Scientist: The target is Veillonella dTTP/UTP pyrophosphatase: MSTLYLASTSPRRSELLSQVGIKHTVVKSNYKEDNTLLTSPVELVERQALGKAREAIGIPSGRQLVLGADTIVVSDEQVLGKPISIEDARKMLAQLSGKEHLVITGVALLCDGVERVFHVITRVLFKELSDDEINAYIKTGEPFDKAGSYGIQGIGALWVREIHGSYTNIVGLPVEVVYDELQKLLR

The starting minibinder is: QKTEAERVAERIDAFVERARRAARERGDEDILTDEEKQELYRLMYFYTEASGDEEMARRWQRKAFQ

The two are predicted to dock like this:
């Protein structure tokens, strides 16, 4: 019998799995993220998702399923991480304003020495944001722990006009795809 | 001469840098501890108060002190 171990301390990923009834245990990973790697955004998230899963801590011996994930926001071919300052958050939101960006999640599923690694891309269109809207949003504090300085499950939903692809991917984990891939691995 | 809001913004920036470093050292990818969340709530209270945004300052005051 296999237990799913989530090698991510992100509460959003654990909540998404719980929301759809996928039982799991959260564990930490020894993997150190390095967003300075000179690679494509897709290769970056897949590599980091795999690294997190491979370096998961506290996995019991026996047949276990380990899930690693990494999520980035890409605008104008630039990876946008979490803001490092108020001014950085303002610049990111101004950059996203009125145009499309990508949310890309890399996912790694490890089982019995088999490594299934993939990515999911969602396109997101923002409305035009005024300076007043940006400043008011920053004052909510919501940007400071989010890639791209926004979260779709909160006040940041007001900025989203269109979504093309997986909604849960934007939240932090494309659970509909993870579910399908888990079924394949359990066969 | 820096305004009070600008001085508090610098404190927020320093906090963000420390929290990211601490999370990296713990092996946590994205998570503020409960203690760090409370510090952020207090900093946001002071920032919005110094900015003259009384409504947001009240919202942060409730989060910071409850």
């Amino acid at each position: 019998m296999s237990t799913l171990y989530l090698a991510s301390t992100s509460p959003r990923r654990s909540e998404l799995l719980s929301q759809v009834g996928i039982k799991h245990t959260v564990v930490k990973s020894n993997y150190k993220e390095d967003n300075t790697l000179l690679t494509s955004p897709v290769e970056l998230v897949e590599r980091q998702a795999l690294g997190k899963a491979r370096e998961a801590i506290g996995i019991p011996s026996g047949r276990q399923l380990v899930l690693g994930a990494d999520t980035i926001v890409v605008s104008d071919e630039q990876v946008l991480g979490k803001p490092i300052s108020i001014e950085d958050a303002r610049k990111m939101l101004a950059q996203l304003s009125g145009k499309e960006h990508l949310v890309i999640t890399g996912v790694a599923l490890l089982c019995d020495g088999v490594e299934r690694v993939f990515h999911v891309i969602t396109r997101v269109l923002f409305k035009e944001l005024s300076d007043d809207e940006i400043n008011a949003y920053i004052k909510t504090g919501e940007p400071f722990d989010k890639a791209g300085s926004y979260g779709i499950q909160g006040i940041g939903a007001l900025w989203v006009r269109e979504i093309h692809g997986s909604y849960t991917n934007i939240v932090g984990l494309p659970v509909e795809v993870v579910y399908d891939e888990l079924q394949k691995l359990l066969r | 001469q820096k305004t009070e809001a600008e001085r508090v913004a610098e404190r927020i920036d320093a906090f963000v840098e420390r929290a990211r470093r601490a999370a990296r050292e713990r092996g946590d990818e994205d998570i503020l501890t409960d203690e760090e969340k409370q510090e952020l709530y207090r900093l946001m209270y002071f920032y919005t108060e110094a900015s003259g945004d009384e409504e947001m300052a009240r919202r942060w005051q409730r989060k910071a002190f409850q």

Where do they meet?

Colleague: Binder helix 1 lies along target I84, S85 and I86. The following loop reaches target S8 through P11 and the basic R13, K52 and K82, while helices 2 and 3 cover target K139 through F144. All structures and binding effects here are computed, not measured.

Scientist: Does R20Q, in binder helix 1, compromise recognition of the target?

Colleague: No, predicted recognition improves, making this the current lead. Arginine only grazes target K82 and I84, whereas glutamine hydrogen-bonds to the target's P83 backbone. A shorter, neutral donor probably suits this spot beside a lysine.

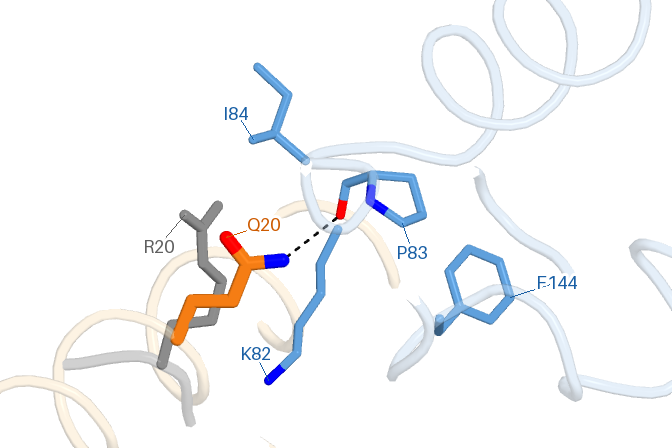
R20Q near target K82, P83 and I84, with the old side chain gray, the new one orange and target residues blue. These views use one predicted model apiece and draw its polar contacts as dashes; the description keeps to bonds found in a majority of the models.

Scientist: What is the net effect of D30Q+D53E+M56V?

Colleague: A large predicted loss in binding, so the lead stays. Binder D30 and D53 form salt bridges, to target R12 and K82 and to K139 respectively, and M56 rests on target T140. The variant has no reliable placement. Losing the loop's charge may matter, but the mutations can't be separated.

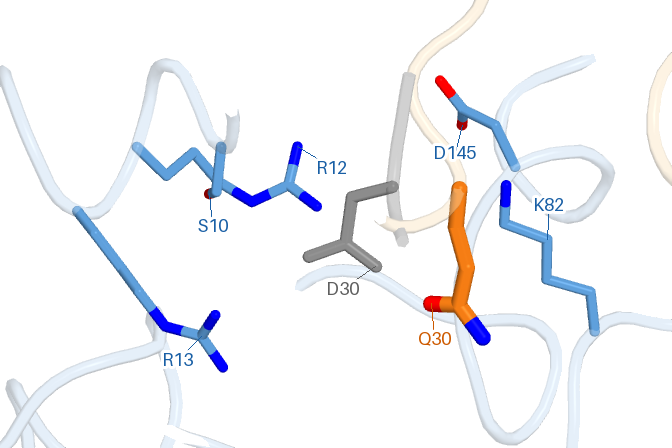
D30Q near target R12, R13 and K82.

Scientist: How would you characterise A9R+E29A+Y47V?

Colleague: Very unfavourable in the prediction, with no dependable pose. Binder A9 skims target I86, Y47 packs against it, and E29 pairs with target R13 and K52. Any of the substitutions could be responsible.

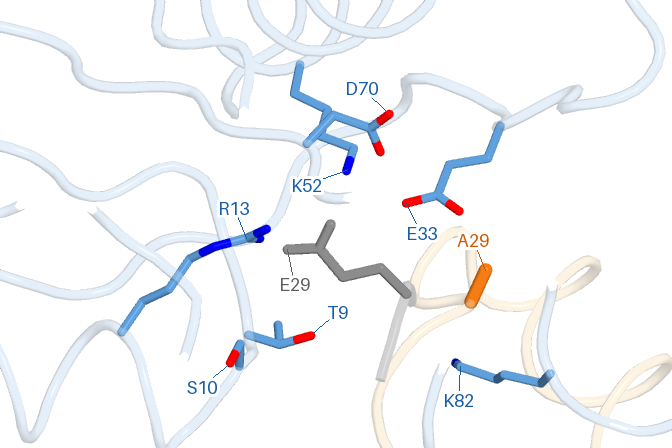
E29A, overlaid on the earlier pose, near target R13, K52 and K82.

Scientist: Would I31D, in the loop, give a stronger or weaker binder?

Colleague: Neither; predicted binding is comparable, and the lead stands. Isoleucine touches target P11, while aspartate makes no lasting contact, so that packing seems dispensable.

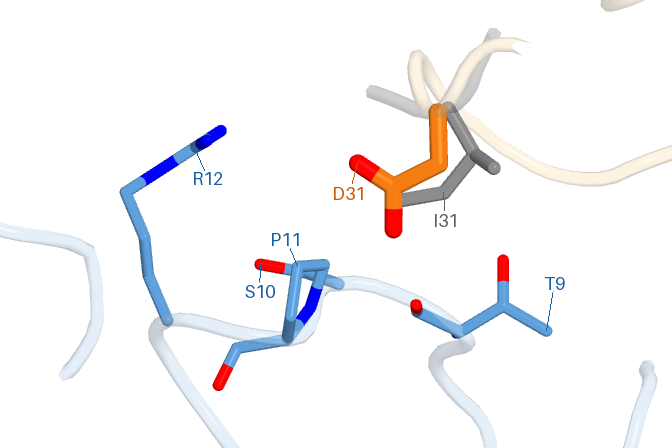
I31D near target T9, S10 and P11.

Scientist: Is complex formation favoured by M44S, in helix 2?

Colleague: It is predicted to be strongly disfavoured. Methionine lies across target K139, G141 and F144. Serine, which leaves the pose uncertain, is probably too small and polar to cover that patch.

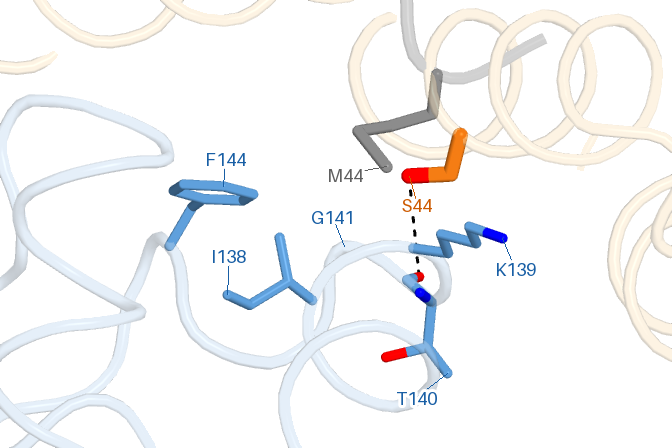
M44S near target K139, G141 and F144.

Scientist: What is your best estimate for E17R, in helix 1?

Colleague: It strengthens binding, by this estimate, and joins R20Q in the current lead. Glutamate has no persistent contact. Arginine packs against target I84 and hydrogen-bonds to its backbone, plausibly because it offers both reach and the donor groups glutamate lacks.

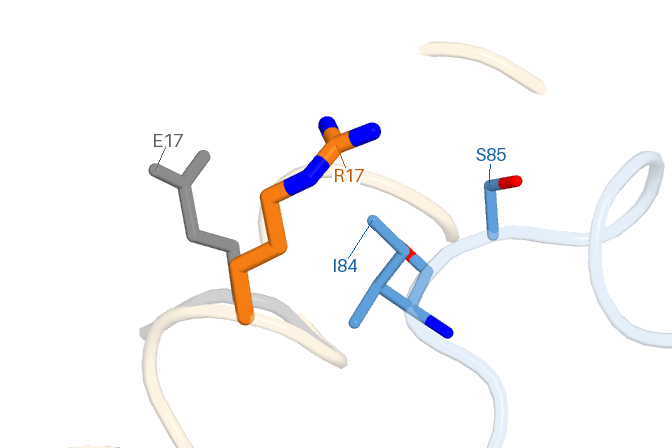
E17R near target I84 and S85.

Scientist: Does D13M, on the same helix, compromise recognition?

Colleague: Yes, severely: the prediction no longer settles on a pose. Aspartate sits against target S85 and hydrogen-bonds to the I86 backbone, a role methionine is poorly suited to fill.

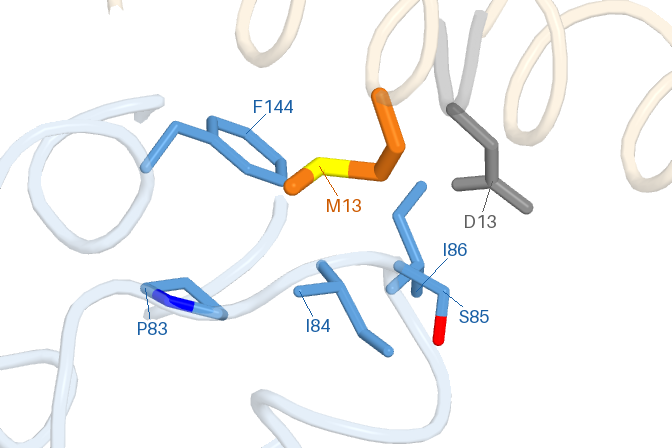
D13M near target S85 and I86.

Scientist: What is the net effect of I31N?

Colleague: Essentially none is predicted, so the lead keeps isoleucine. Packing against target T9 and P11 gives way to a glancing contact with K82, again suggesting a tolerant position.

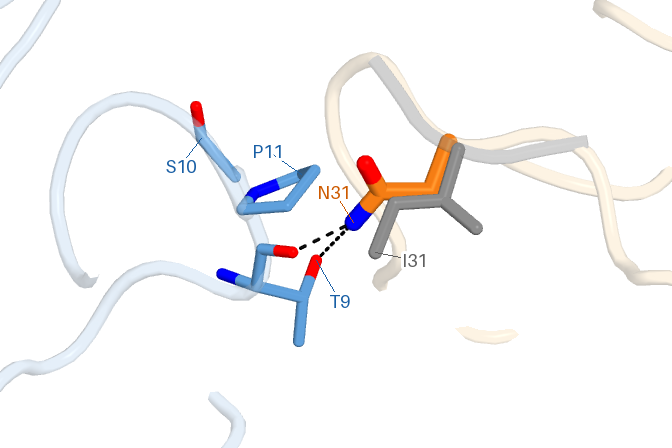
I31N near target T9, S10 and P11.

Scientist: How would you characterise D28E+L32F+T48E?

Colleague: Predicted binding suffers badly, despite new contacts. Binder E28 trades a hydrogen bond to target T9 for a salt bridge with K28. Binder F32 reaches target F144 and D145, where leucine had no steady contact, and E48 adds a salt bridge to target K139. Meanwhile, binder I31, M44 and Y47 lose packing on target T9, F144 and I86 respectively. Those losses may outweigh the gains, but no single mutation can be blamed.

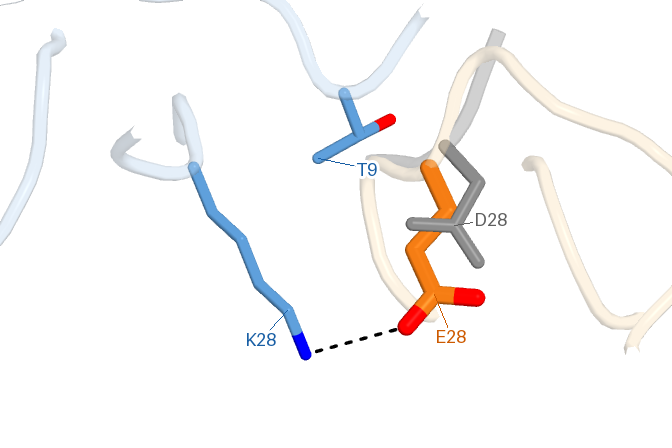
D28E near target T9 and K28.

Scientist: Would E29D, in the loop, be stronger or weaker?

Colleague: About the same in the prediction, and it isn't carried forward. Like glutamate, aspartate hydrogen-bonds to target S8 and forms salt bridges with R13 and K52. Keeping the charge appears to matter more than length.

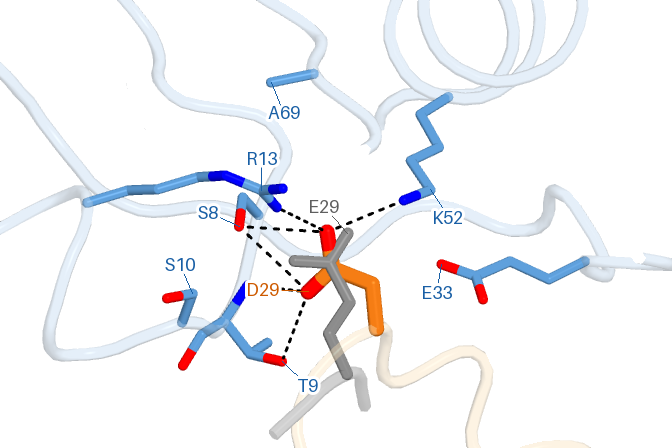
E29D near target S8, T9, R13 and K52.

Scientist: Is complex formation favoured by E29I?

Colleague: It is heavily disfavoured, as modelled. Isoleucine packs on target E33 but gives up the salt bridges and the S8 hydrogen bond, while binder R17 loses its bond to target I84. Together with the previous step, this suggests the pocket wants a carboxylate.

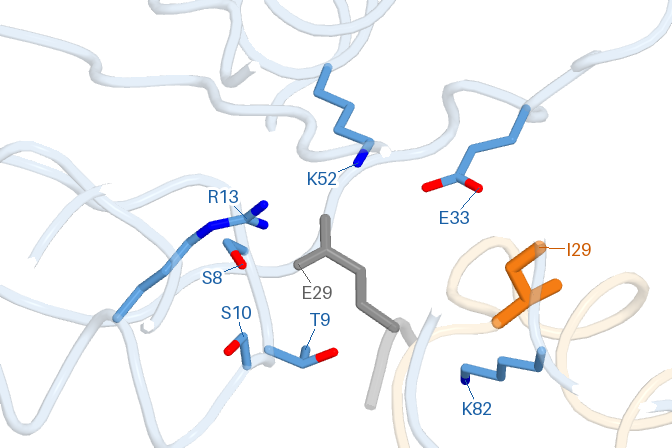
E29I near target S8, R13, E33 and K52.

Scientist: What is your best estimate for V16P+E29D+M44G?

Colleague: Much weaker predicted binding, with no credible pose. E29D is tolerated alone, so suspicion falls on the others. Proline could distort helix 1 where valine meets target I84 and F144, and glycine removes methionine's packing altogether.

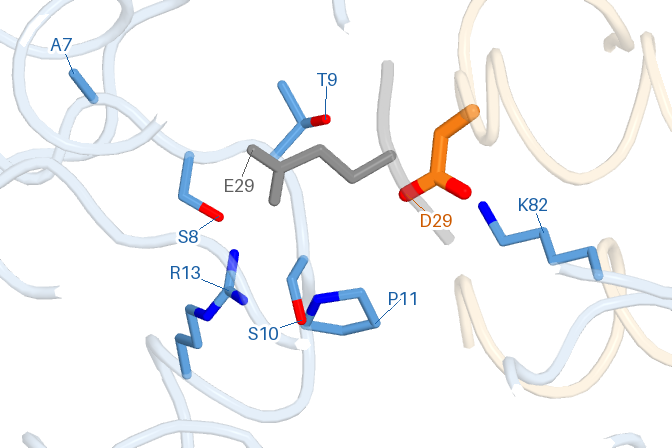
E29D, overlaid on the earlier pose, near target S8, T9 and R13.

Scientist: Does Q20A+G27Q+D30Y compromise recognition?

Colleague: Yes, predicted recognition falls sharply. Binder Q27 gains a hydrogen bond to target N30, but A20 loses the bond to target P83. Binder Y30 replaces the salt bridge to target K82 with packing on K82 and D145, and binder R17 lets go of the target's I84 backbone. The lost polar contacts may be jointly responsible.

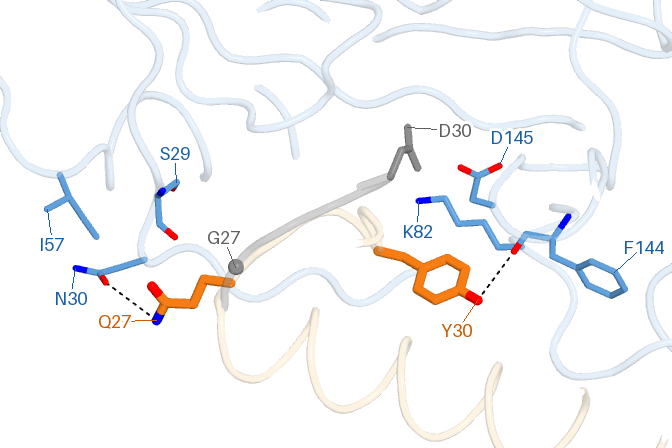
D30Y and G27Q, with the old binder overlaid on the new pose, near target N30, K82 and D145.

Scientist: What is the net effect of M44Q?

Colleague: A large loss in predicted binding. Glutamine hydrogen-bonds to the backbone of target I138 and K139, but methionine's packing on K139, G141 and F144 disappears. Since serine also fares badly, nonpolar coverage seems to be what counts.

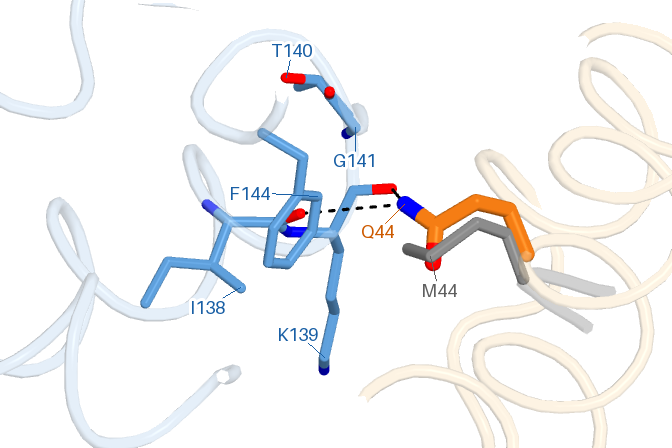
M44Q near target I138, K139 and F144.

Scientist: How would you characterise R17T+Q20R+T48L?

Colleague: Highly unfavourable as computed, with the placement unresolved. It removes the binder side chains that bond to the target's I84 and P83 backbone, and alters T48 against target K139. Undoing earlier gains probably contributes, though nothing isolates the cause.

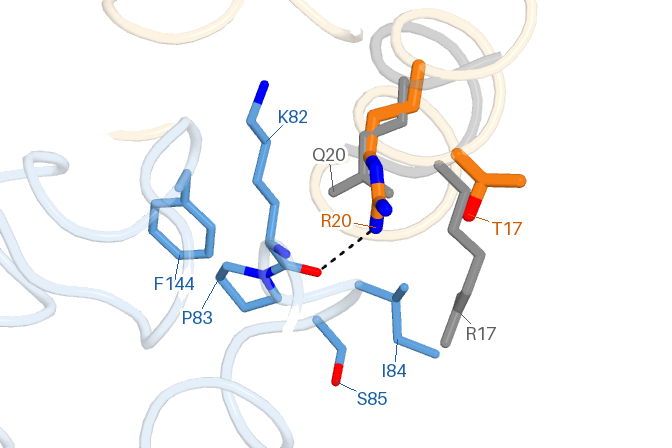
Q20R and R17T near target P83, I84 and S85.

Scientist: Would Q20V be stronger or weaker?

Colleague: Far weaker, by prediction, and without a trustworthy pose. Valine cannot hydrogen-bond to target P83. The starting arginine lacks that bond too, so valine's branched shape, which suits helices poorly, may add to the cost.

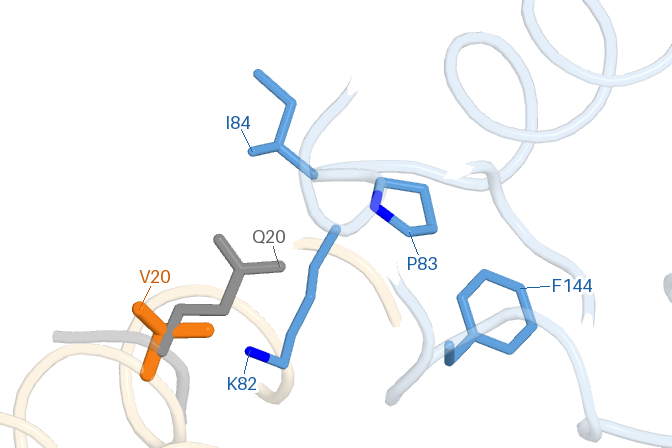
Q20V near target K82, P83 and I84.

Scientist: Is complex formation favoured by A22E+L32F+W60F?

Colleague: It is strongly favoured in the prediction, and this becomes the current lead. Binder position 22 has no steady contact before or after. Binder F32 gains packing on target F144 and D145, while F60 stays on target T140 but loses tryptophan's hydrogen bond to the K139 backbone. Binder I31 shifts from target T9 and P11 toward D145. The added aromatic packing is a plausible reason, but L32F also appears in a much poorer variant and is never tested alone.

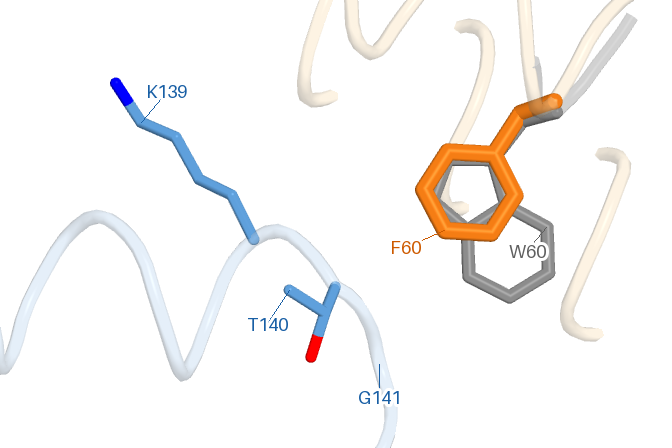
W60F near target K139, T140 and G141.

Scientist: Which design is best overall?

Colleague: That one, carrying E17R+R20Q+A22E+L32F+W60F. It is predicted to bind far better than the start, with a confidently modelled interface: QKTEAERVAERIDAFVRRAQREARERGDEDIFTDEEKQELYRLMYFYTEASGDEEMARRFQRKAFQ

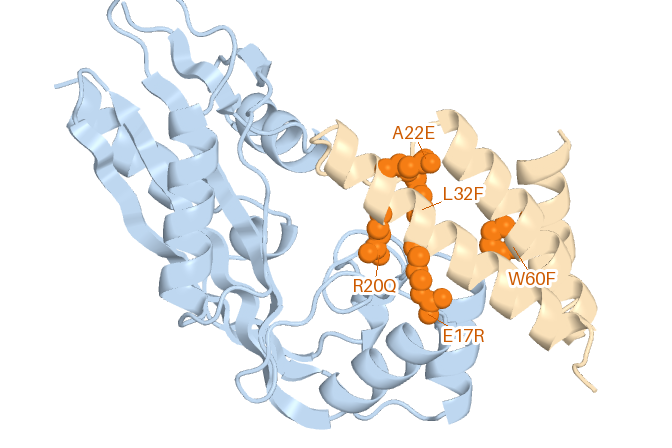
The final complex, with the target pale blue, the binder pale orange and the changed side chains as orange spheres.

Scientist: What does this target want from a binder?

Colleague: The predictions favour hydrogen bonds from binder D13, R17 and Q20 to the target backbone between P83 and I86. They favour an acid at binder position 29, facing target S8 and R13, and nonpolar M44 across target K139, G141 and F144. Binder I12, V16, F32, Y47 and F60 supply further packing in the best design, though their separate contributions are untested, and position 31 tolerates polar replacements. The predictions argue against nonpolar substitutes at binder positions 13, 20 and 29, and against small or polar ones at 44, even when they bring new hydrogen bonds.